Sequence changes in an antibody Fv modelled against an RTX protein

The target was a Pseudomonadota sequence from the RTX family of calcium-binding cytotoxins and bacteriocins: MTVSGDSGGRSSGDDNDSLYGGNGNDVLEGGTGNDYLSGEGGSDTYVFNSGWGQDTINNYDTTSGRSDVIAFGTGIATDQLWFRRVNADLEVSLIGSTDKTTLSNWYAGSVYHVDQFTTADGKRLSDTQVDSLVQAMASFSPPVSGQTTLPQNYRDALEGVIAANWK

The starting Fv, numbered sequentially along each chain, was: VH: EVQLVQSGAEVKKPGESLKISCKGSGYDYALVLIGWVRQMPGKGLEWMGIINIFVLLTRYSPSFQGQVTISADKSITTAYLQWSSLKASDTAMYYCAREDFDLAARALDLWGQGTLVTVSS VL: DIVMTQTPLSSPVTLGQPASISCRSSQSPVYNRIPESLSWLQQRPGQPPRLLIYEGSKRYSGVPDRFSGSGAGTDFTLKISRVEAEDVGVYYCMQNLGGRPTFGGGTKVEIK

Predicted complex (target, then binder):
């Protein structure tokens, strides 16, 4: 089942959706706006395209054998995704923009993890590789708004870790 | 539970080299960013630099760039501060401190006990 | 670098009375959705510094509630509501905007 939020570019405030997948294998796409997404049971895919806004995922899921995925759309490269810990949450953002996804309670237990992240060019990052990126990126502030590629000093420090973990 | 334990006090002469250490005791996934702070006798605190012990990336205060070397050995969770040639003006207390990156504000929330370095002829 | 200016340099206080320490930054220590990168440290005689307050006003774990931080923009204050004997020491403000910390000059709190 595909569950989609309002992506039509409505007035601000009307674009903030809550999407629930239920027990099936679902595809959730909040579109624009600041959305709340929960796939619940089953193997679910959360889709993010550039301009997605500031979304929150609660992926609490105890389904045996599940495969929950965050899929980044066309034009989003692995070296444009910034990973940081904020309290118990994992924050993944698109550099140079305000687009951000907060994965609630990621550090509270693996039941909250998605199993992998994907980019449209076929790269994959497993949940067990996330901390390597978070620890490496801790040396830098996220690139400022408008800076859509990594500065050279960031790239020199980070490109090896990014390439080693996204495969 | 997690502590930063520094190497002992040092008495040295000008021109000698020195390497002091800061070791994390116990596991802590947030023990990644270790900074060094100088306190000259009777003076305030001065930030010298920081290392990410996971990727071995260092950043120095402009005042200390080229004056000291910061390094680490991740396998034993240890950061180092090193001089190739000590000066009498290097006489000070040296602290290591963790920058806690999961607080967002990056406060220095865990401090070593300090290493007193005395450099005199 | 962001210059941190503390006042007073010395604060003799009668036991049980309040103390107030001011810190002014040369520019706001707020960057890109990170709230005030302003911390307060305590250094008791003969001891390393310890964290009291982070993000301008948040008390670090284990810090007594008689310590409070306040302020915004470039002006920040640490208050001790009732000074106790163990509060003797030097207090530093610190900013860490952009990952290059600078410290205030320190304020000595002592019992008169």
């Amino acid at each position: 089942m595909t569950v989609s939020g309002d992506s039509g570019g409505r007035s601000s405030g009307d674009d903030n959706d809550s999407l629930y997948g239920g027990n099936g294998n679902d595809v959730l796409e909040g579109g624009t706006g600041n959305d709340y997404l929960s796939g619940e049971g089953g193997s679910d895919t959360y889709v993010f395209n550039s301009g997605w806004g500031q979304d929150t995922i609660n992926n609490y899921d105890t389904t045996s054998g599940r495969s929950d995925v965050i899929a980044f759309g066309t034009g989003i490269a692995t070296d444009q995704l910034w990973f940081r810990r904020v309290n118990a949450d994992l924050e993944v953002s698109l550099i140079g923009s305000t687009d951000k996804t907060t994965l609630s309670n990621w550090y509270a237990g693996s039941v909250y993890h998605v199993d992998q992240f994907t980019t449209a060019d076929g790269k994959r990052l497993s949940d067990t590789q996330v901390d390597s990126l978070v620890q490496a990126m801790a040396s830098f502030s996220p690139p400022v708004s408008g800076q859509t590629t990594l500065p050279q000093n960031y790239r020199d420090a980070l490109e090896g870790v990014i390439a080693a973990n996204w495969k | 539970e997690v502590q930063l334990v520094q190497s002992g006090a040092e008495v040295k002469k000008p021109g000698e080299s020195l390497k002091i250490s800061c070791k994390g005791s116990g596991y802590d996934y947030a023990l990644v960013l270790i900074g060094w702070v100088r306190q000259m006798p009777g003076k305030g605190l001065e930030w010298m630099g920081i290392i990410n012990i996971f990727v071995l990336l260092t950043r120095y205060s402009p005042s200390f760039q080229g004056q000291v070397t910061i390094s680490a050995d991740k396998s034993i969770t240890t950061a180092y501060l090193q001089w190739s040639s000590l000066k009498a003006s290097d006489t000070a207390m040296y602290y290591c401190a963790r920058e806690d990156f999961d607080l967002a504000a990056r406060a220095l929330d865990l401090w070593g006990q300090g290493t007193l370095v005395t450099v005199s002829s | 670098d962001i210059v941190m200016t503390q006042t007073p340099l010395s604060s003799p206080v009668t036991l049980g009375q309040p103390a107030s320490i001011s810190c002014r930054s040369s520019q706001s220590p707020v960057y890109n959705r990170i709230p005030e990168s302003l911390s307060w440290l305590q250094q008791r005689p003969g001891q390393p510094p310890r964290l009291l307050i982070y993000e301008g006003s948040k008390r670090y774990s284990g810090v007594p509630d008689r310590f409070s931080g306040s302020g915004a923009g470039t002006d920040f204050t640490l208050k001790i509501s009732r000074v106790e004997a163990e509060d003797v020491g030097v207090y530093y403000c610190m900013q860490n905007l952009g990952g290059r910390p600078t410290f205030g000059g320190g304020t000595k709190v002592e019992i008169k």

All structures, and the effect of every replacement, were predicted by computer rather than measured.

Variant 1. The replacement was heavy-chain Asn52 to Asp, in CDR-H2, where the asparagine hydrogen-bonded to target Ser139 and the backbone of target Gln135. The modelled interaction became much weaker, and the parent sequence was kept. No reliable binding geometry emerged. Aspartate is similar in shape but lacks the amide hydrogens, so the likely cause was the loss of a donor.

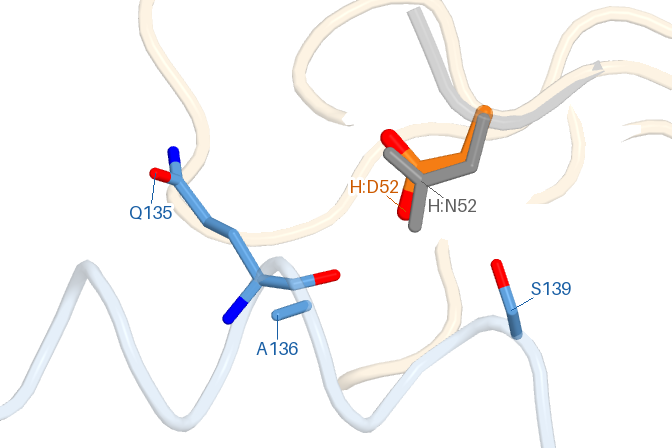
Heavy-chain Asn52 to Asp on the parent pose beside target Gln135, Ala136 and Ser139, with the old side chain gray, the new one orange and target residues blue. In every panel, a dashed line is a polar contact in that particular model; the text counts only contacts that most of the models share.

Variant 2. Heavy-chain Tyr29 to Phe, in CDR-H1, accompanied heavy-chain Asn52 to Tyr. Tyr29 lay against target Arg85, hydrogen-bonded to it, and made a backbone hydrogen bond with target Gln135, also a partner of Asn52. This variant was predicted to bind far worse and could not be placed with confidence. Crowding at position 52 may have contributed, as may the missing hydroxyl at 29.

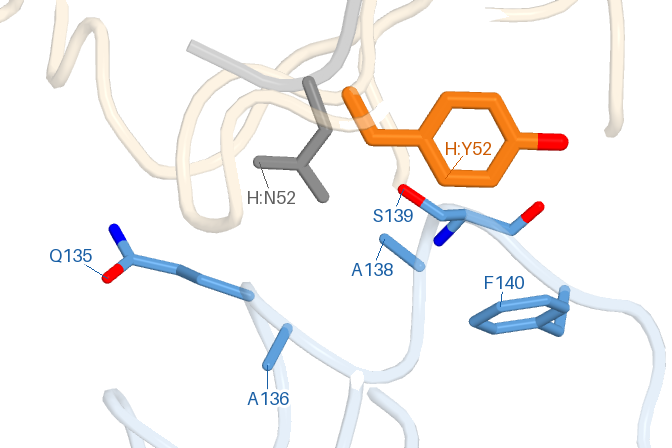
Heavy-chain Asn52 to Tyr on the parent pose, near target Gln135, Ala138 and Ser139.

Variant 3. Heavy-chain Val55 to Ala shortened a CDR-H2 side chain that rested on target Ala136. The change was predicted to be strongly deleterious, and the arrangement of the complex became uncertain. Alanine was probably too short to preserve a close nonpolar fit against so small a partner.

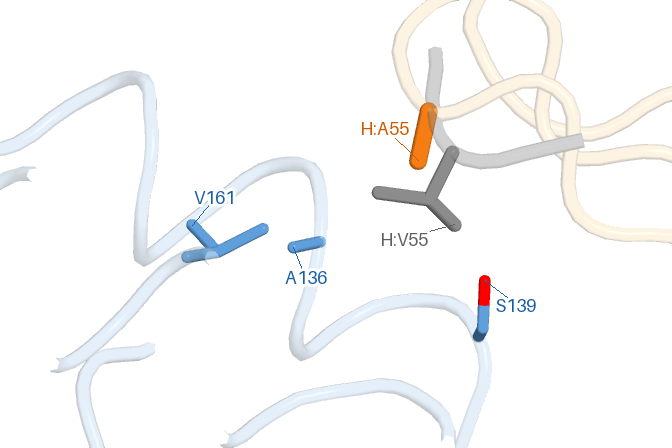
Heavy-chain Val55 to Ala, with target Ala136, Ser139 and Val161.

Variant 4. Heavy-chain Tyr29 to Ser was paired with light-chain Tyr31 to Phe. The first tyrosine engaged target Arg85 and Gln135, while the second, in CDR-L1, touched target Ser141. The modelled interaction weakened, leaving no dependable picture of the new contacts. Losing the ring beside Arg85 was a plausible cause, but could not be separated from losing the light-chain hydroxyl.

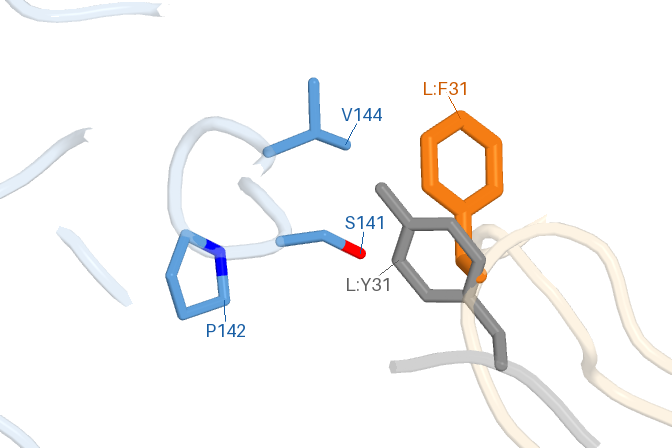
Light-chain Tyr31 to Phe on the parent pose, beside target Ser141, Pro142 and Val144.

Variant 5. Heavy-chain Val32 to Asn altered a CDR-H1 residue that lay against target Gln135. Predicted binding was much worse, and the Fv's position was left unresolved. The valine may have supplied a compact nonpolar surface, whereas an amide would have to shed water without necessarily gaining a hydrogen bond.

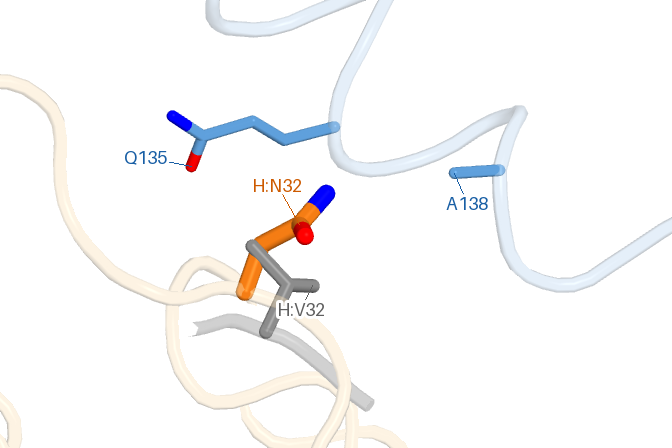
Heavy-chain Val32 to Asn, with target Gln135 and Ala138.

Variant 6. Heavy-chain Val32 to Tyr and Asn52 to Met changed two neighbours of target Gln135, the latter also bonded to target Ser139. Together they greatly weakened the modelled interaction. No trustworthy structure resulted, but tyrosine may have been too bulky, and methionine could not donate asparagine's hydrogen bonds.

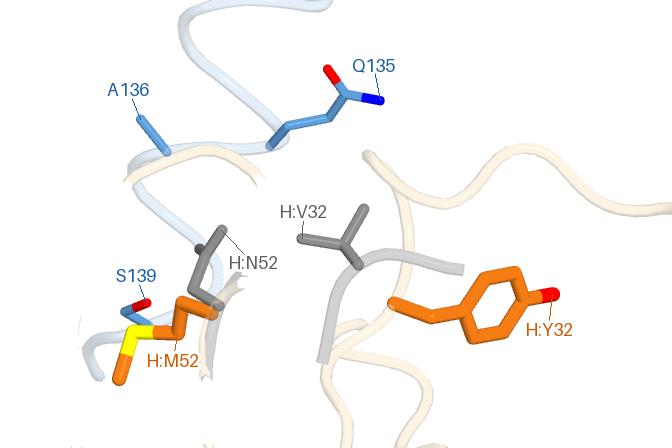
Heavy-chain Val32 to Tyr and Asn52 to Met on the parent pose, with target Gln135, Ala136 and Ser139.

Variant 7. Light-chain Ile34 to Asp changed a CDR-L1 residue that only grazed target Arg84. It was predicted to be beneficial and entered the parent sequence. The aspartate's contact with Arg84 was also marginal. In the heavy chain, Tyr29 gained contact with target Tyr107 and Asp102 lost contact with target Arg85. Charge attraction to Arg84 may have helped, although the contacts alone did not explain the gain.

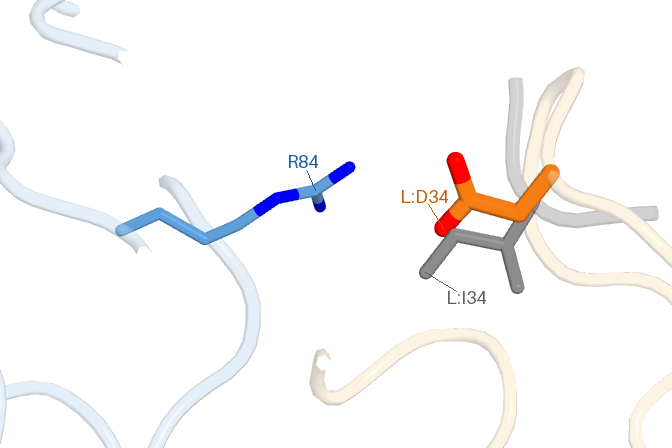
Light-chain Ile34 to Asp, with target Arg84.

Variant 8. Heavy-chain Tyr29 to Arg came with light-chain Asp34 to Ser. The tyrosine touched target Arg85, Tyr107 and Gln135, and the aspartate brushed target Arg84. The pair was predicted to bind worse and was dropped. The Fv shifted: Arg29 found no stable partner, and light-chain Tyr31 left target Ser141 and Pro142. Ser34 hydrogen-bonded to target Arg84 and Glu91, and other new contacts included a salt bridge from heavy-chain Asp102 to target Arg85. These apparently did not make up for the lost tyrosine contacts.

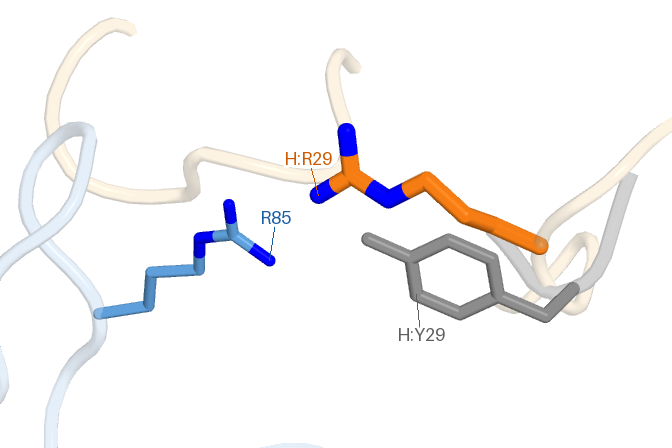
Heavy-chain Tyr29 to Arg near target Arg85, with the parent Fv laid onto the variant's pose.

Variant 9. In CDR-H3, heavy-chain Asp102 to Trp was combined with Arg106 to Thr. Asp102 then rested on target Val86, while Arg106 skimmed target Phe140 and Ser141. The modelled interaction was far weaker, with no well-defined complex. An oversized indole or the loss of arginine's reach could have been responsible.

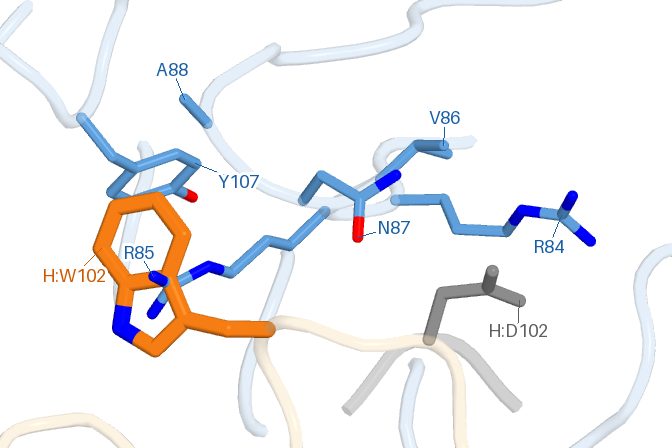
Heavy-chain Asp102 to Trp on the parent pose, near target Arg85, Val86 and Asn87.

Variant 10. Heavy-chain Asp102 to Lys and light-chain Arg33 to Asp reversed two charges. Asp102 touched target Val86, whereas Arg33, in CDR-L1, had no consistent partner. Predicted binding improved, and both replacements were carried forward. Lys102 lay along target Arg85 and formed a backbone-to-backbone hydrogen bond with target Asn87, while Asp33 just reached target Gln54. Heavy-chain Tyr29, Leu57 and Arg106 gained packing against target Gln135, Ala157 and Ala138 respectively, though Tyr29 left target Tyr107. Lysine's long hydrocarbon segment may have helped seat the loop, but neither replacement was tested alone.

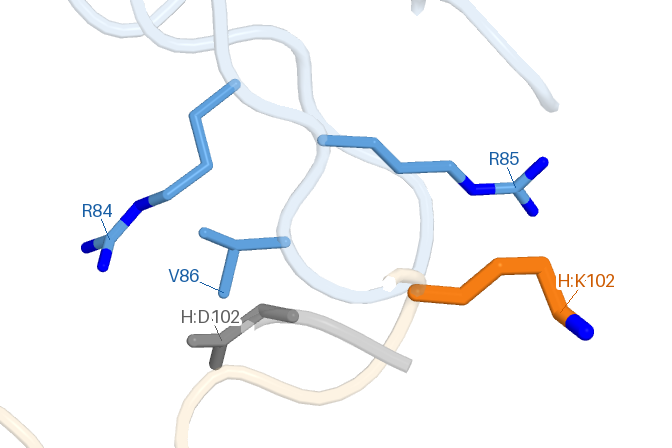
Heavy-chain Asp102 to Lys, with target Arg84, Arg85 and Val86.

Variant 11. Heavy-chain Leu33 to Val was joined by heavy-chain Asn52 to Phe. The CDR-H1 leucine covered target Ala138, and the asparagine still bonded to target Gln135 and Ser139. The combination was predicted to be highly deleterious and gave no reliable pose. As with the earlier replacements of Asn52, losing the amide was a likely factor, which obscured any effect of the shorter valine.

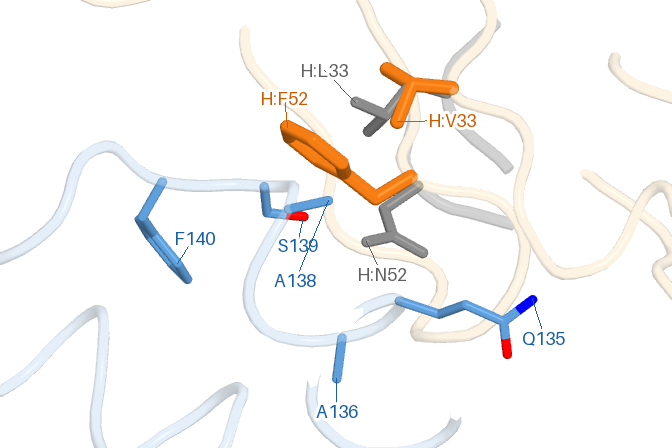
Heavy-chain Leu33 to Val and Asn52 to Phe on the parent pose, near target Gln135, Ala138 and Ser139.

Variant 12. Heavy-chain Leu33 to Asp, made alone, put a charge where leucine met target Ala138. The modelled interaction weakened sharply, and the new contacts could not be assigned. Burying a carboxylate against a methyl group was probably costly.

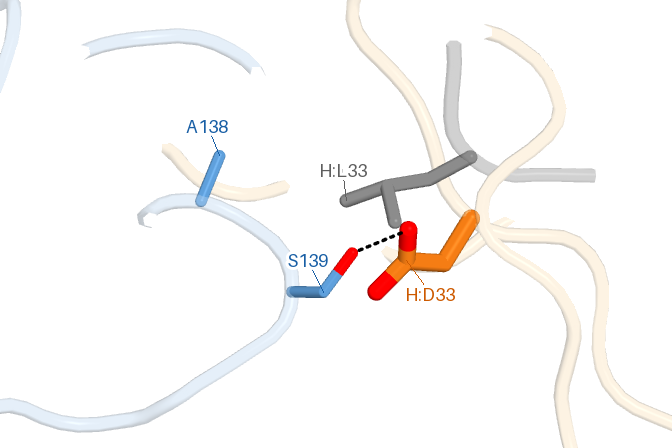
Heavy-chain Leu33 to Asp, with target Ala138 and Ser139.

Variant 13. Heavy-chain Leu33 to Gln placed an uncharged polar group at the same contact with target Ala138. It too was predicted to bind far worse, in an uncertain orientation. Charge alone therefore seemed an insufficient explanation, and the site more likely depended on leucine's nonpolar character and shape.

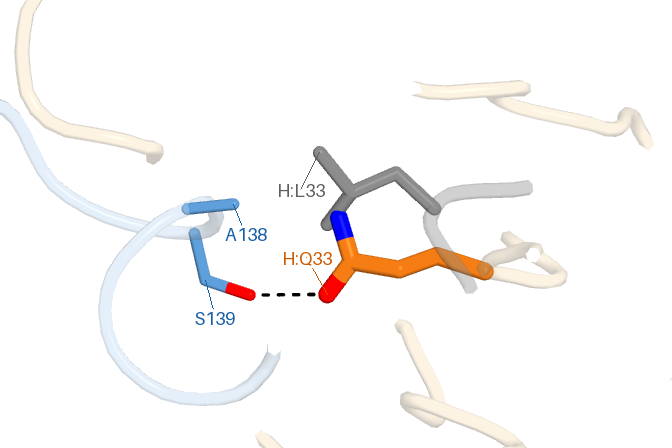
Heavy-chain Leu33 to Gln, with target Ala138 and Ser139.

Variant 14. Heavy-chain Ala104 to Pro and Ala107 to Pro both lay in CDR-H3. Ala104 made glancing contact with target Arg84 and Val86, and Ala107 had no lasting contact. The modelled interaction grew stronger, and both prolines joined the parent sequence. Pro104 settled against Val86, while Pro107 remained without a target partner. Added nonpolar contact, a stiffer loop, or both could account for the gain.

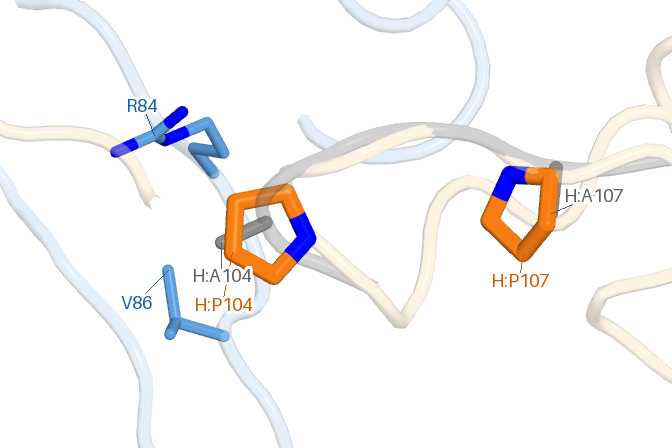
Heavy-chain Ala104 to Pro and Ala107 to Pro, with target Arg84 and Val86.

Variant 15. Heavy-chain Pro104 to Ile was made with light-chain Tyr31 to Val. The proline touched target Val86, and the tyrosine spanned target Ser141, Pro142 and Val144, hydrogen-bonding to the Pro142 backbone. This pair was predicted to be deleterious and was not retained. Ile104 reached both Arg84 and Val86 of the target, but Val31 held no steady contact, suggesting that the missing tyrosine was costly. Lost loop rigidity may also have mattered.

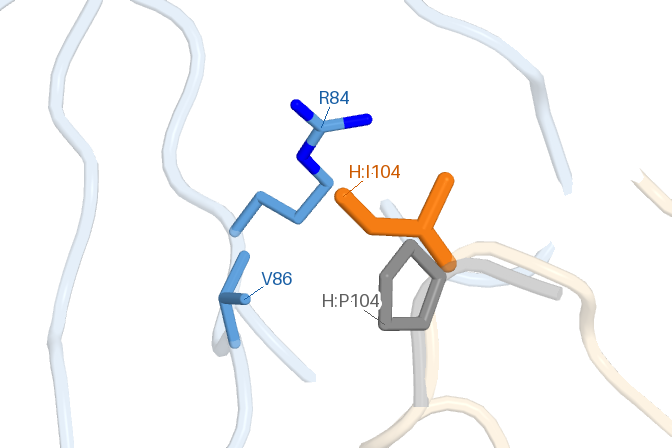
Heavy-chain Pro104 to Ile, with target Arg84 and Val86.

Variant 16. Heavy-chain Phe54 to Arg was coupled with heavy-chain Arg106 to Ser. The CDR-H2 phenylalanine lay across target Ser132, Gln135 and Ala136, and Arg106 touched target Ala138 and hydrogen-bonded to its backbone. Much worse binding was predicted, without a credible arrangement of the complex. Either replacement could have loosened the hold on this target helix.

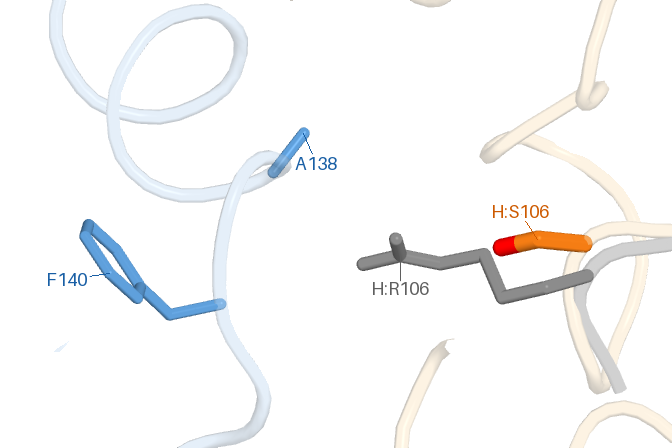
Heavy-chain Arg106 to Ser on the parent pose, with target Ala138 and Phe140.

The best design was variant 14, which was predicted to bind far better than the starting Fv and had a confidently modelled interface. It carried heavy-chain Asp102 to Lys, Ala104 to Pro and Ala107 to Pro, with light-chain Arg33 to Asp and Ile34 to Asp.

Its sequence was: VH: EVQLVQSGAEVKKPGESLKISCKGSGYDYALVLIGWVRQMPGKGLEWMGIINIFVLLTRYSPSFQGQVTISADKSITTAYLQWSSLKASDTAMYYCAREDFKLPARPLDLWGQGTLVTVSS VL: DIVMTQTPLSSPVTLGQPASISCRSSQSPVYNDDPESLSWLQQRPGQPPRLLIYEGSKRYSGVPDRFSGSGAGTDFTLKISRVEAEDVGVYYCMQNLGGRPTFGGGTKVEIK

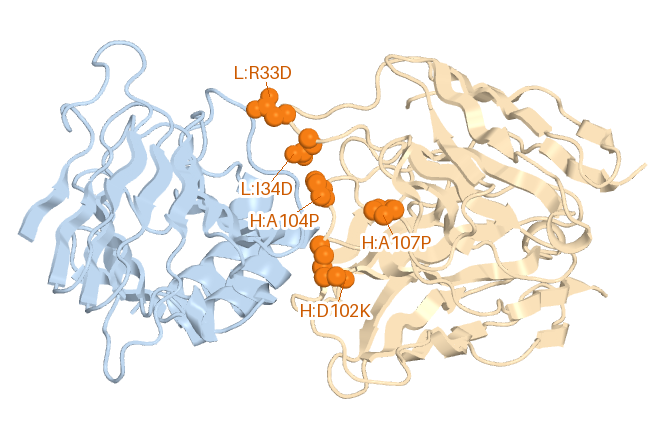
The whole final complex, with the target pale blue, the Fv pale orange and side chains that differ from the start as orange spheres.

The predictions favored a close, largely nonpolar fit around the target helix from Asp131 to Ser139. In the heavy chain, this meant aromatic rings at 29, 54 and 101, valines at 32 and 55, and leucine at 33, with hydrogen bonds from Asn52, Arg59 and Arg106. Single replacements supported the preferences at 32, 33, 52 and 55, whereas 59 and 101 were never varied. Light-chain Tyr31 covered the adjoining target loop.

The predicted gains came from variants with changes near target Arg84 to Asn87. The favored set included light-chain Asp34, which formed a salt bridge with Arg84 in the final model, and heavy-chain Lys102 and Pro104, introduced alongside light-chain Asp33 and heavy-chain Pro107 respectively. The predictions argued against polar residues at heavy-chain 32 or 33, shortening heavy-chain Val55, and giving up the amide of heavy-chain Asn52. On the evidence of paired replacements only, they also disfavored removing the contacting aromatic rings or heavy-chain Arg106.